Client: The target is a bacterial DUF1844 domain-containing protein: MSENQESFDVPFFQLTMSLHAAAMQQMGKVMNTSTGKIERDLAAAKASVDMLDMLQRKTQGNLSDDEKQLLERLLYEARMNYVDEAQKGDAPQESKADAESGEAPADPEPSAEEGNTESAEEPSESKD

The starting design is an 88-residue minibinder: DRARRAESEDEEEERRRQQLRNILYKLRMALIGLEVLQARIRRYERRGGGGDREEEEAVRRLYRYFRREYRQFVQDIRDYIREARRDA

Folding the sequences together gives this model.
Amino acid sequence: MSENQESFDVPFFQLTMSLHAAAMQQMGKVMNTSTGKIERDLAAAKASVDMLDMLQRKTQGNLSDDEKQLLERLLYEARMNYVDEAQKGDAPQESKADAESGEAPADPEPSAEEGNTESAEEPSESKD
Amino acid sequence: DRARRAESEDEEEERRRQQLRNILYKLRMALIGLEVLQARIRRYERRGGGGDREEEEAVRRLYRYFRREYRQFVQDIRDYIREARRDA
Repeated sequence: MSENQESFDVPFFQLTMSLHAAAMQQMGKVMNTSTGKIERDLAAAKASVDMLDMLQRKTQGNLSDDEKQLLERLLYEARMNYVDEAQKGDAPQESKADAESGEAPADPEPSAEEGNTESAEEPSESKD
Repeated sequence: DRARRAESEDEEEERRRQQLRNILYKLRMALIGLEVLQARIRRYERRGGGGDREEEEAVRRLYRYFRREYRQFVQDIRDYIREARRDA
């Protein structure tokens, strides 16, 4: 108990940060710096948010205060952003251009794709 | 053709907003990481160590990584502001 309060698990920190970044990229909130593209995949984003939620449940009672606060902050933010994106409609984020383009045959180009790389933030994070 | 120019200007404006959002997000994440890691390093020093040397080394290495990222993102913001002032 008190030893858990004093320890700090670097892989846990890195995993938490990586899952948050993946969720934000998959929501189209963060650009993939490797490709420079915004992509939106709400199914993948939900999976990333669910992983953060699972981490919170499985680690309950086993995190230091710093670890718990980090996870709570990042999970809350990821959830709120996911809800906001899901409420904008399941269509790609580009439906905003939709308001002016009524000329497109309602089929925007499939330009809202890749650029998402789950661990794009840090490829060499202690990946072992 | 005019519609395409108007779309191009909207796309450029959206791209600039997204660029700024990206920089600010990455900066915020780097600051959170630095704050957490720095507080951890101070804890090691106050308690007199206590002994997980591999954990301390990993924390210090990660701190250096985020410090470098932070400096890069601050530079990116300076460049963004400089460009915005030239356009104004």

How does it sit?

Consultant: These structures and effects on binding are computed estimates, not measurements. The binder's first helix runs from target Val30 and Met31, past His20 and Met17, to Phe8 and Phe13, with arginines reaching acidic target residues along the way. Its second helix also meets the target's Phe8, Phe13 and Met17.

Client: The first round makes Met29Ala, Leu37Ala and Phe66Leu in the binder. Met29 touches target Met17, His20 and Leu74; Leu37 touches Phe8 and Phe13; Phe66 touches Phe13 and Met17.

Consultant: Predicted affinity decreases. The pose shifts, Ala29 only grazes the target and Ala37 loses contact, though Leu66 keeps its partners. Reduced hydrophobic packing is the likely cost, with no single substitution isolated.

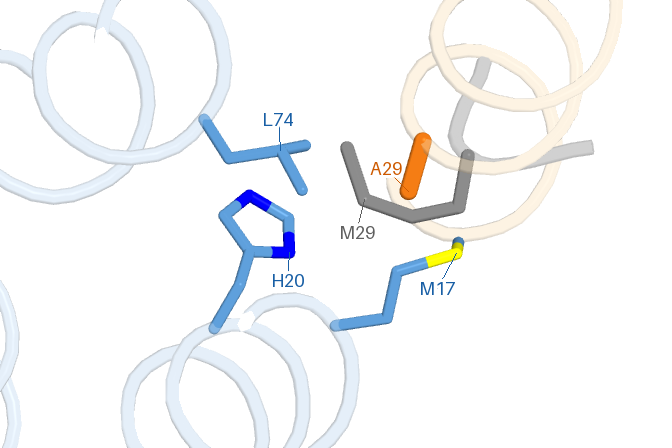
Met29Ala by target Met17, His20 and Leu74, with the old side chain gray, the new orange and target residues blue. Dashes in these pictures mark polar contacts in a single prediction; the text follows the consensus of the predictions, so the two can differ.

Client: What about Arg40Leu? The arginine hydrogen-bonds to the target backbone at Glu6 and Ser7 and rests on Phe8.

Consultant: The calculation disfavors it. Leucine touches target Phe8 and Asp66 but cannot make those hydrogen bonds, and binder Val36 and Leu37 lose some packing. This position may suit a polar side chain.

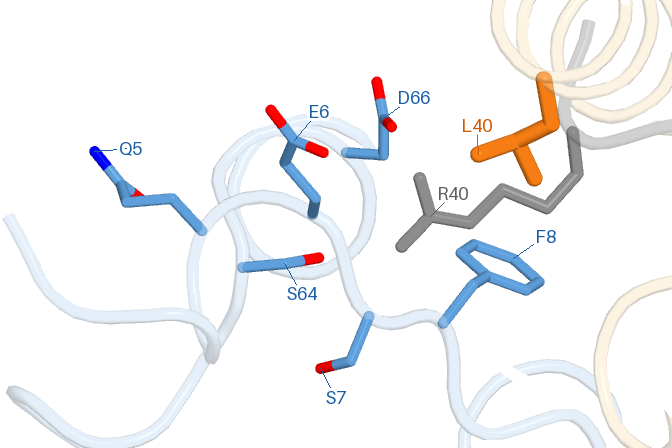
Arg40Leu near target Glu6, Ser7, Phe8 and Asp66.

Client: Next come Glu55Leu, Ala58Ile and Tyr65Ala. Glu55 packs against target Phe8 and hydrogen-bonds to its backbone, Ala58 touches target Val10, and Tyr65 has no regular partner.

Consultant: Predicted affinity decreases sharply, and no reliable pose emerges. Leucine cannot replace that hydrogen bond and isoleucine may crowd Val10, but their effects are inseparable here.

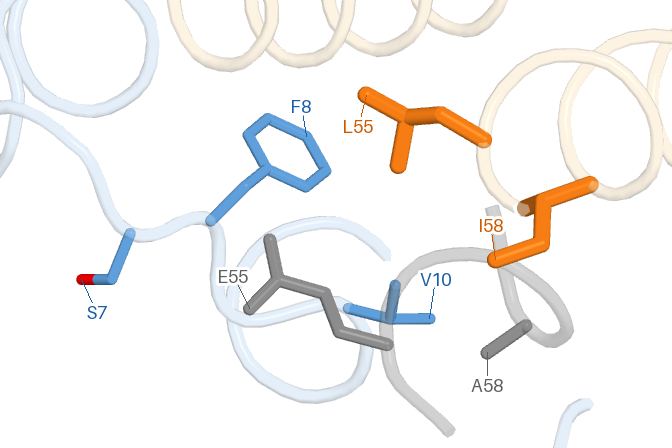
Glu55Leu and Ala58Ile laid onto the earlier pose, by target Ser7, Phe8 and Val10.

Client: And Gln18Glu, Lys26Glu and Tyr65Arg? Gln18 lies against target Ile38, Lys26 brushes target Thr33, and Tyr65 is free.

Consultant: These are disfavored by the calculation. Glu18 keeps its partner, Glu26 has none, and Arg65 grazes target Gln14 in a shifted pose. Added negative charge may suit this acidic target poorly.

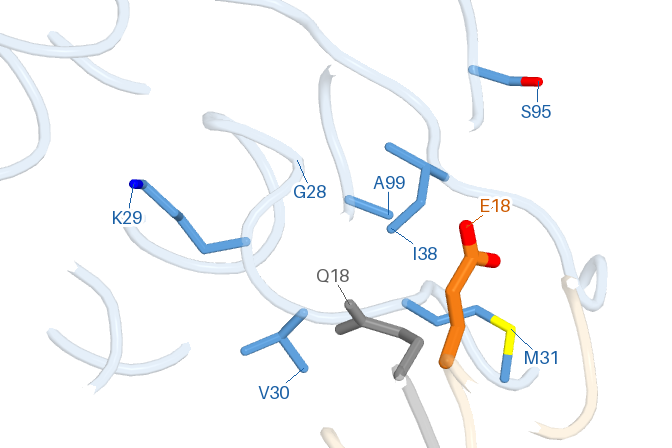
Gln18Glu near target Val30, Met31 and Ile38.

Client: What follows from Ala3Tyr, Arg15Ile and Leu37Lys? Ala3 makes no contact, Arg15 skims target Gly36, and Leu37 meets target Phe8 and Phe13.

Consultant: A large decrease in predicted affinity, with no dependable pose. I suspect the lysine, whose charge would be costly to bury against aromatic rings, though it is not tried alone.

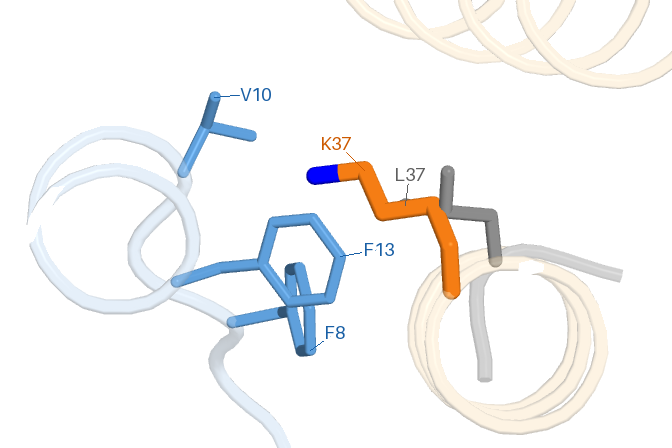
Leu37Lys laid onto the earlier pose, by target Phe8, Val10 and Phe13.

Client: How does Arg47Ala fare? The arginine forms a salt bridge with target Glu6.

Consultant: The calculation strongly disfavors it and cannot place the binder with confidence. The charge pair may help hold the target's N-terminal loop in this design.

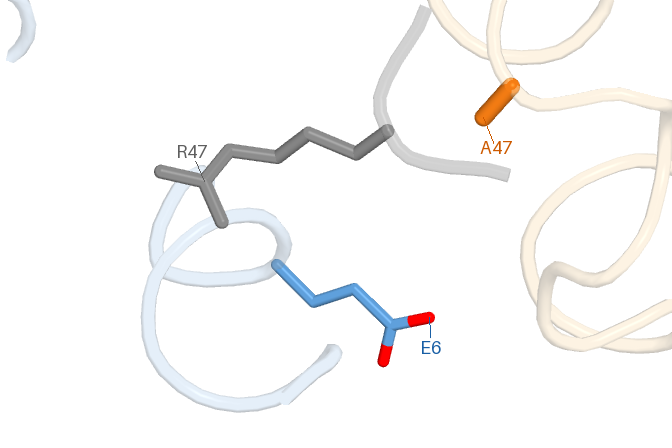
Arg47Ala by target Glu6.

Client: Another round combines Tyr25His, Leu62Phe and Phe66Met. Tyr25 hydrogen-bonds to target His20 and packs against it, Met24 and Val30. Leu62 touches target Phe13 and Gln14; Phe66 touches Phe13 and Met17.

Consultant: Predicted affinity decreases steeply, leaving the pose uncertain. Histidine may not span tyrosine's site, phenylalanine may crowd position 62, and methionine gives up a ring; any could contribute.

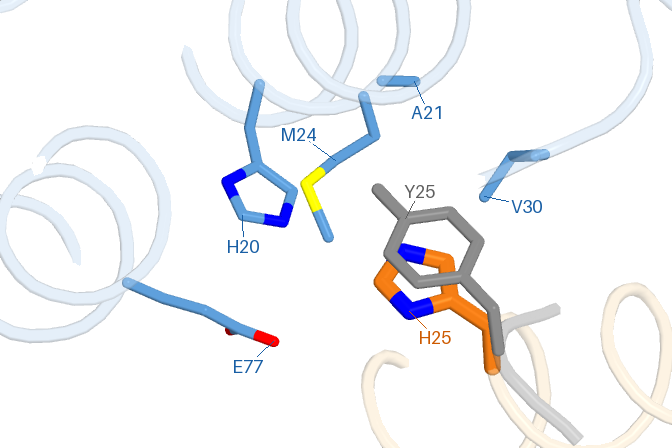
Tyr25His near target His20, Met24 and Val30.

Client: What about Ala39Arg? The alanine makes no lasting target contact.

Consultant: Predicted affinity increases, and this becomes the running best. Arg39 forms a salt bridge with target Asp66 and a hydrogen bond with Gln69. Its long, positive side chain apparently reaches partners that alanine cannot.

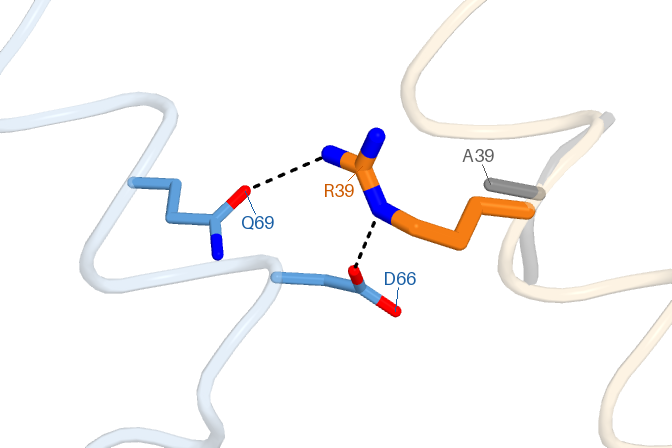
Ala39Arg by target Asp66 and Gln69.

Client: With Arg39 carried forward, take Ile32Leu, Arg39Met and Tyr65Thr. Ile32 leans on target Arg73, Arg39 holds Asp66 and Gln69, and Tyr65 is free.

Consultant: They are heavily disfavored by the calculation, which finds no trustworthy pose. Losing the salt bridge is probably only part of it, since the starting design docks without it. Leucine's different branching may also matter.

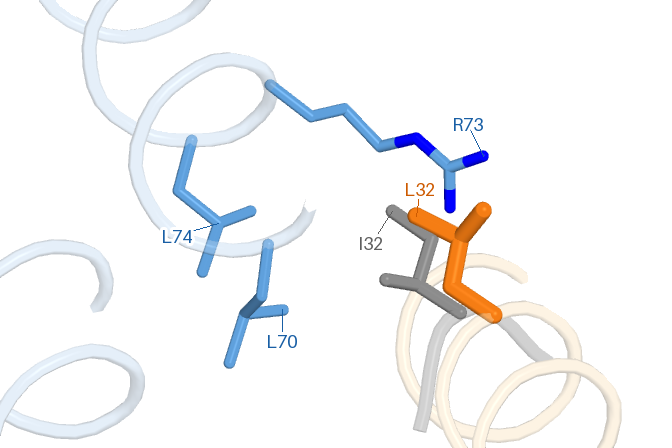
Ile32Leu laid onto the earlier pose, by target Leu70, Arg73 and Leu74.

Client: And Tyr25Lys, Arg64Thr and Tyr65Gly? Of these, only Tyr25 engages the target, at His20, Met24 and Val30.

Consultant: Predicted affinity decreases greatly, without a credible pose. Lysine lacks tyrosine's flat packing surface, and glycine may loosen the second helix.

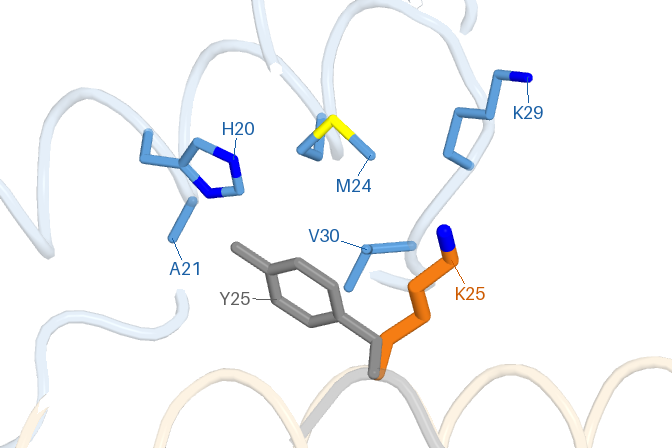
Tyr25Lys laid onto the earlier pose, by target His20, Met24 and Val30.

Client: Next are Gln38Tyr, Ala58Gln and Glu69Ile. Ala58 just reaches target Val10; the others have no steady partners.

Consultant: The calculation disfavors them by a wide margin. Gln58 hydrogen-bonds to Val10's backbone, but the pose moves, binder Leu37 leaves target Phe8 and Phe13, and Glu55 loses its backbone bond. Bulk at 58 may push the helices off that patch.

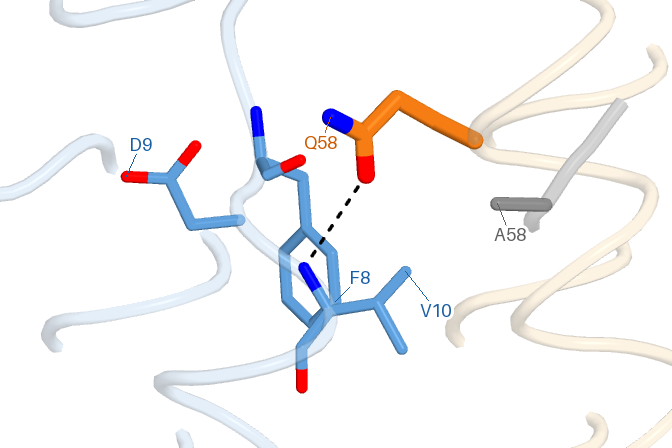
Ala58Gln by target Phe8, Asp9 and Val10.

Client: What does Glu35Arg do? The glutamate has a salt bridge with target Arg73.

Consultant: Predicted affinity is about unchanged, although two positive charges now sit close together. That bridge apparently contributes little.

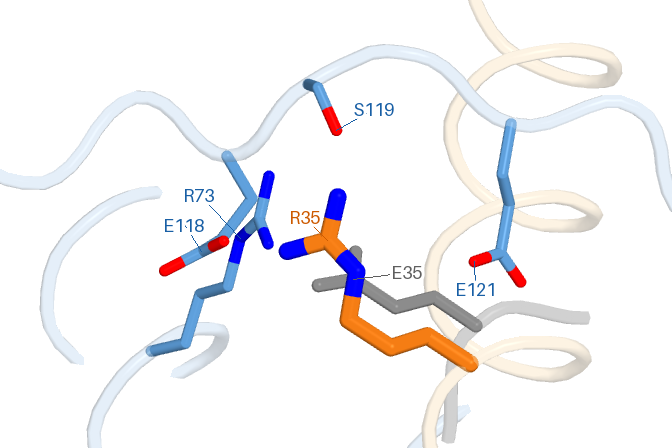
Glu35Arg near target Arg73.

Client: And Arg64Asn, where the arginine has no stable target contact?

Consultant: The calculation is essentially indifferent. The pose shifts, but asparagine also stays clear of the target, which probably explains the tolerance.

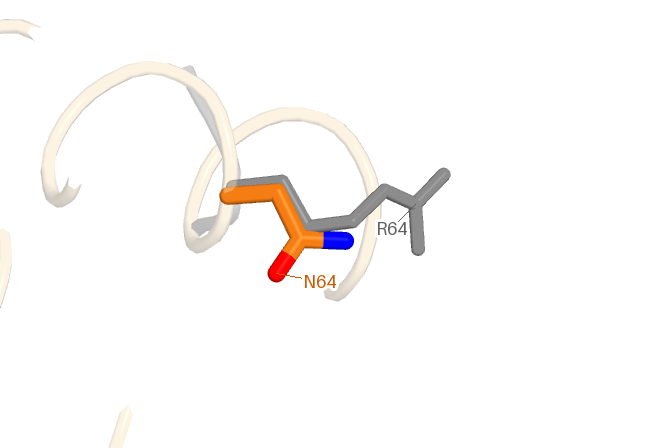
Arg64Asn, with no target residue close enough to draw.

Client: Now Glu35Ala, Arg40Met and Arg68Met. Glu35 pairs with target Arg73, and Arg68 is free. In the running best, Arg40 bonds to target Glu6's backbone, touches Phe8 and pairs with Asp66.

Consultant: Predicted affinity decreases. In a shifted pose, Ala35 and Met68 have no partners and Met40 keeps only Phe8. Since position 35 tolerates charge reversal, another nonpolar residue at 40 is the likelier cause.

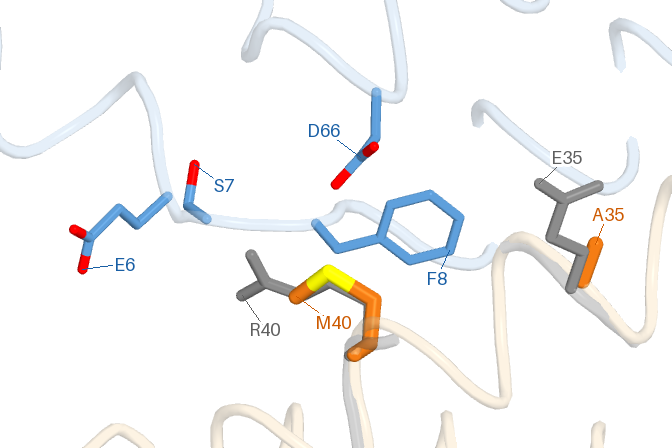
Arg40Met and Glu35Ala, with target Glu6, Ser7, Phe8 and Asp66.

Client: What about Tyr63Phe? The tyrosine has no consistent contact with the target.

Consultant: It is strongly disfavored by the calculation. Phe63 makes none either, yet the pose shifts and binder Leu37 leaves target Phe8 and Phe13. The contacts do not explain why one hydroxyl matters so much.

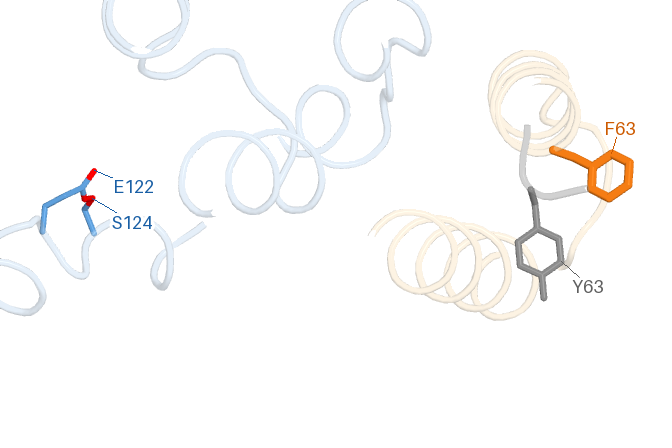
Tyr63Phe, with target Glu122 and Ser124.

Client: Consider Leu37Ile, Tyr65Lys and Arg67Tyr. Only Leu37 touches the target, at Phe8 and Phe13.

Consultant: Predicted affinity holds roughly level, so the running best stands. Ile37 keeps Phe13, Lys65 brushes target Gln14, and Tyr67 stays clear. A similarly sized hydrophobic residue seems adequate at 37.

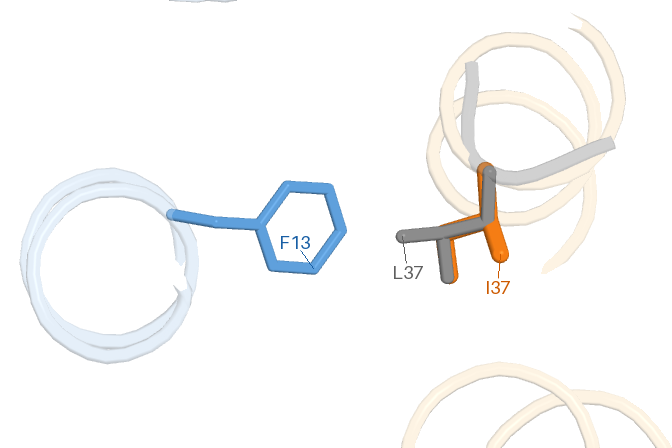
Leu37Ile by target Phe13.

Client: How about Val59Ala? The valine sits against target Phe8.

Consultant: Predicted affinity decreases markedly. Alanine loses Phe8 and only grazes target Val10, probably leaving a gap beside the aromatic ring.

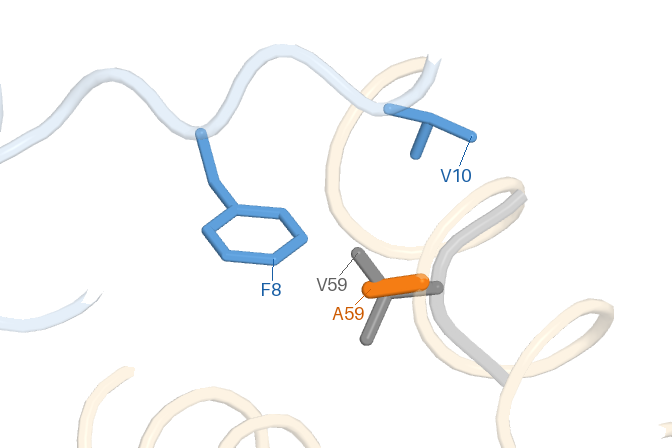
Val59Ala by target Phe8 and Val10.

Client: And Tyr65Phe, where the tyrosine has no fixed partner?

Consultant: The calculation sees little difference. Phenylalanine also stays off the target, so this hydroxyl appears dispensable.

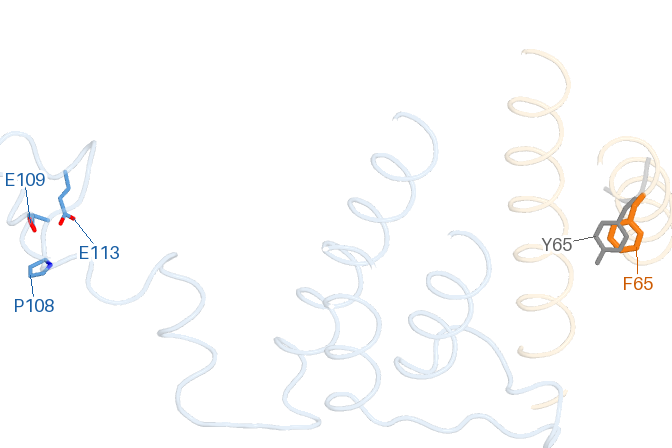
Tyr65Phe, with target Pro108, Glu109 and Glu113.

Client: What of Asn22Thr, Arg40Gln and Leu62Ala? Asn22 touches target Met31 and hydrogen-bonds to its backbone, Arg40 engages Glu6, Phe8 and Asp66, and Leu62 touches Phe13.

Consultant: Predicted affinity increases greatly, making this the running best. Thr22 keeps the hydrogen bond and packs against both Val30 and Met31 of the target. Gln40 keeps only Phe8, and Ala62 skims Val10. As the pose shifts, binder Tyr25 gains target Ala21 and Ala58 settles on Val10, while Arg39 releases Gln69. Smaller side chains may allow a closer fit, but no substitution can take the credit alone. Position 40 evidently can do without arginine in this combination.

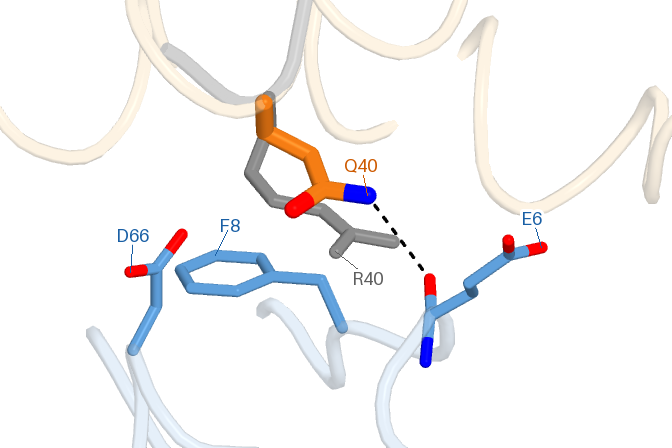
Arg40Gln by target Glu6, Phe8 and Asp66.

Client: Which design is best overall?

Consultant: That one, carrying Asn22Thr, Ala39Arg, Arg40Gln and Leu62Ala. Its interface is confidently modelled, and its predicted affinity is far above the start's.

Its sequence is: DRARRAESEDEEEERRRQQLRTILYKLRMALIGLEVLQRQIRRYERRGGGGDREEEEAVRRAYRYFRREYRQFVQDIRDYIREARRDA

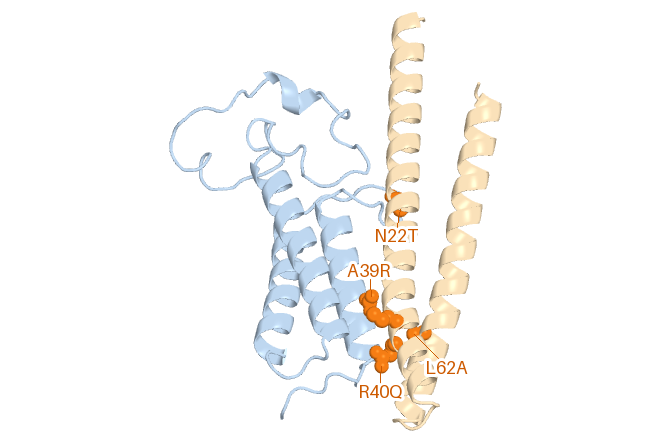
The final complex, target pale blue and binder pale orange, with side chains that differ from the start as orange spheres.

Client: So what does this target want from a binder?

Consultant: The predictions favor hydrophobic cover for target Phe8, Phe13 and Met17, supplied by binder Met29, Val36, Val59, Phe66 and leucine or isoleucine at 37. They favor keeping Tyr25 against target His20 and Met24, and backbone hydrogen bonds from Thr22 to target Met31 and Glu55 to target Phe8. Small residues at 58 and 62 and a polar one at 40 also fit, although much of this evidence comes from combined substitutions.

Around that core, the predictions favor arginines facing acidic target residues, most clearly Arg39 at Asp66. They also favor retaining Arg47, though its bridge to target Glu6 is not among the final contacts, and Tyr63, for unclear reasons. Binder positions 35, 64 and 65 look more forgiving. They disfavor shrinking Val59 and, less certainly, charge at 37, bulk at 58 and nonpolar residues at 40.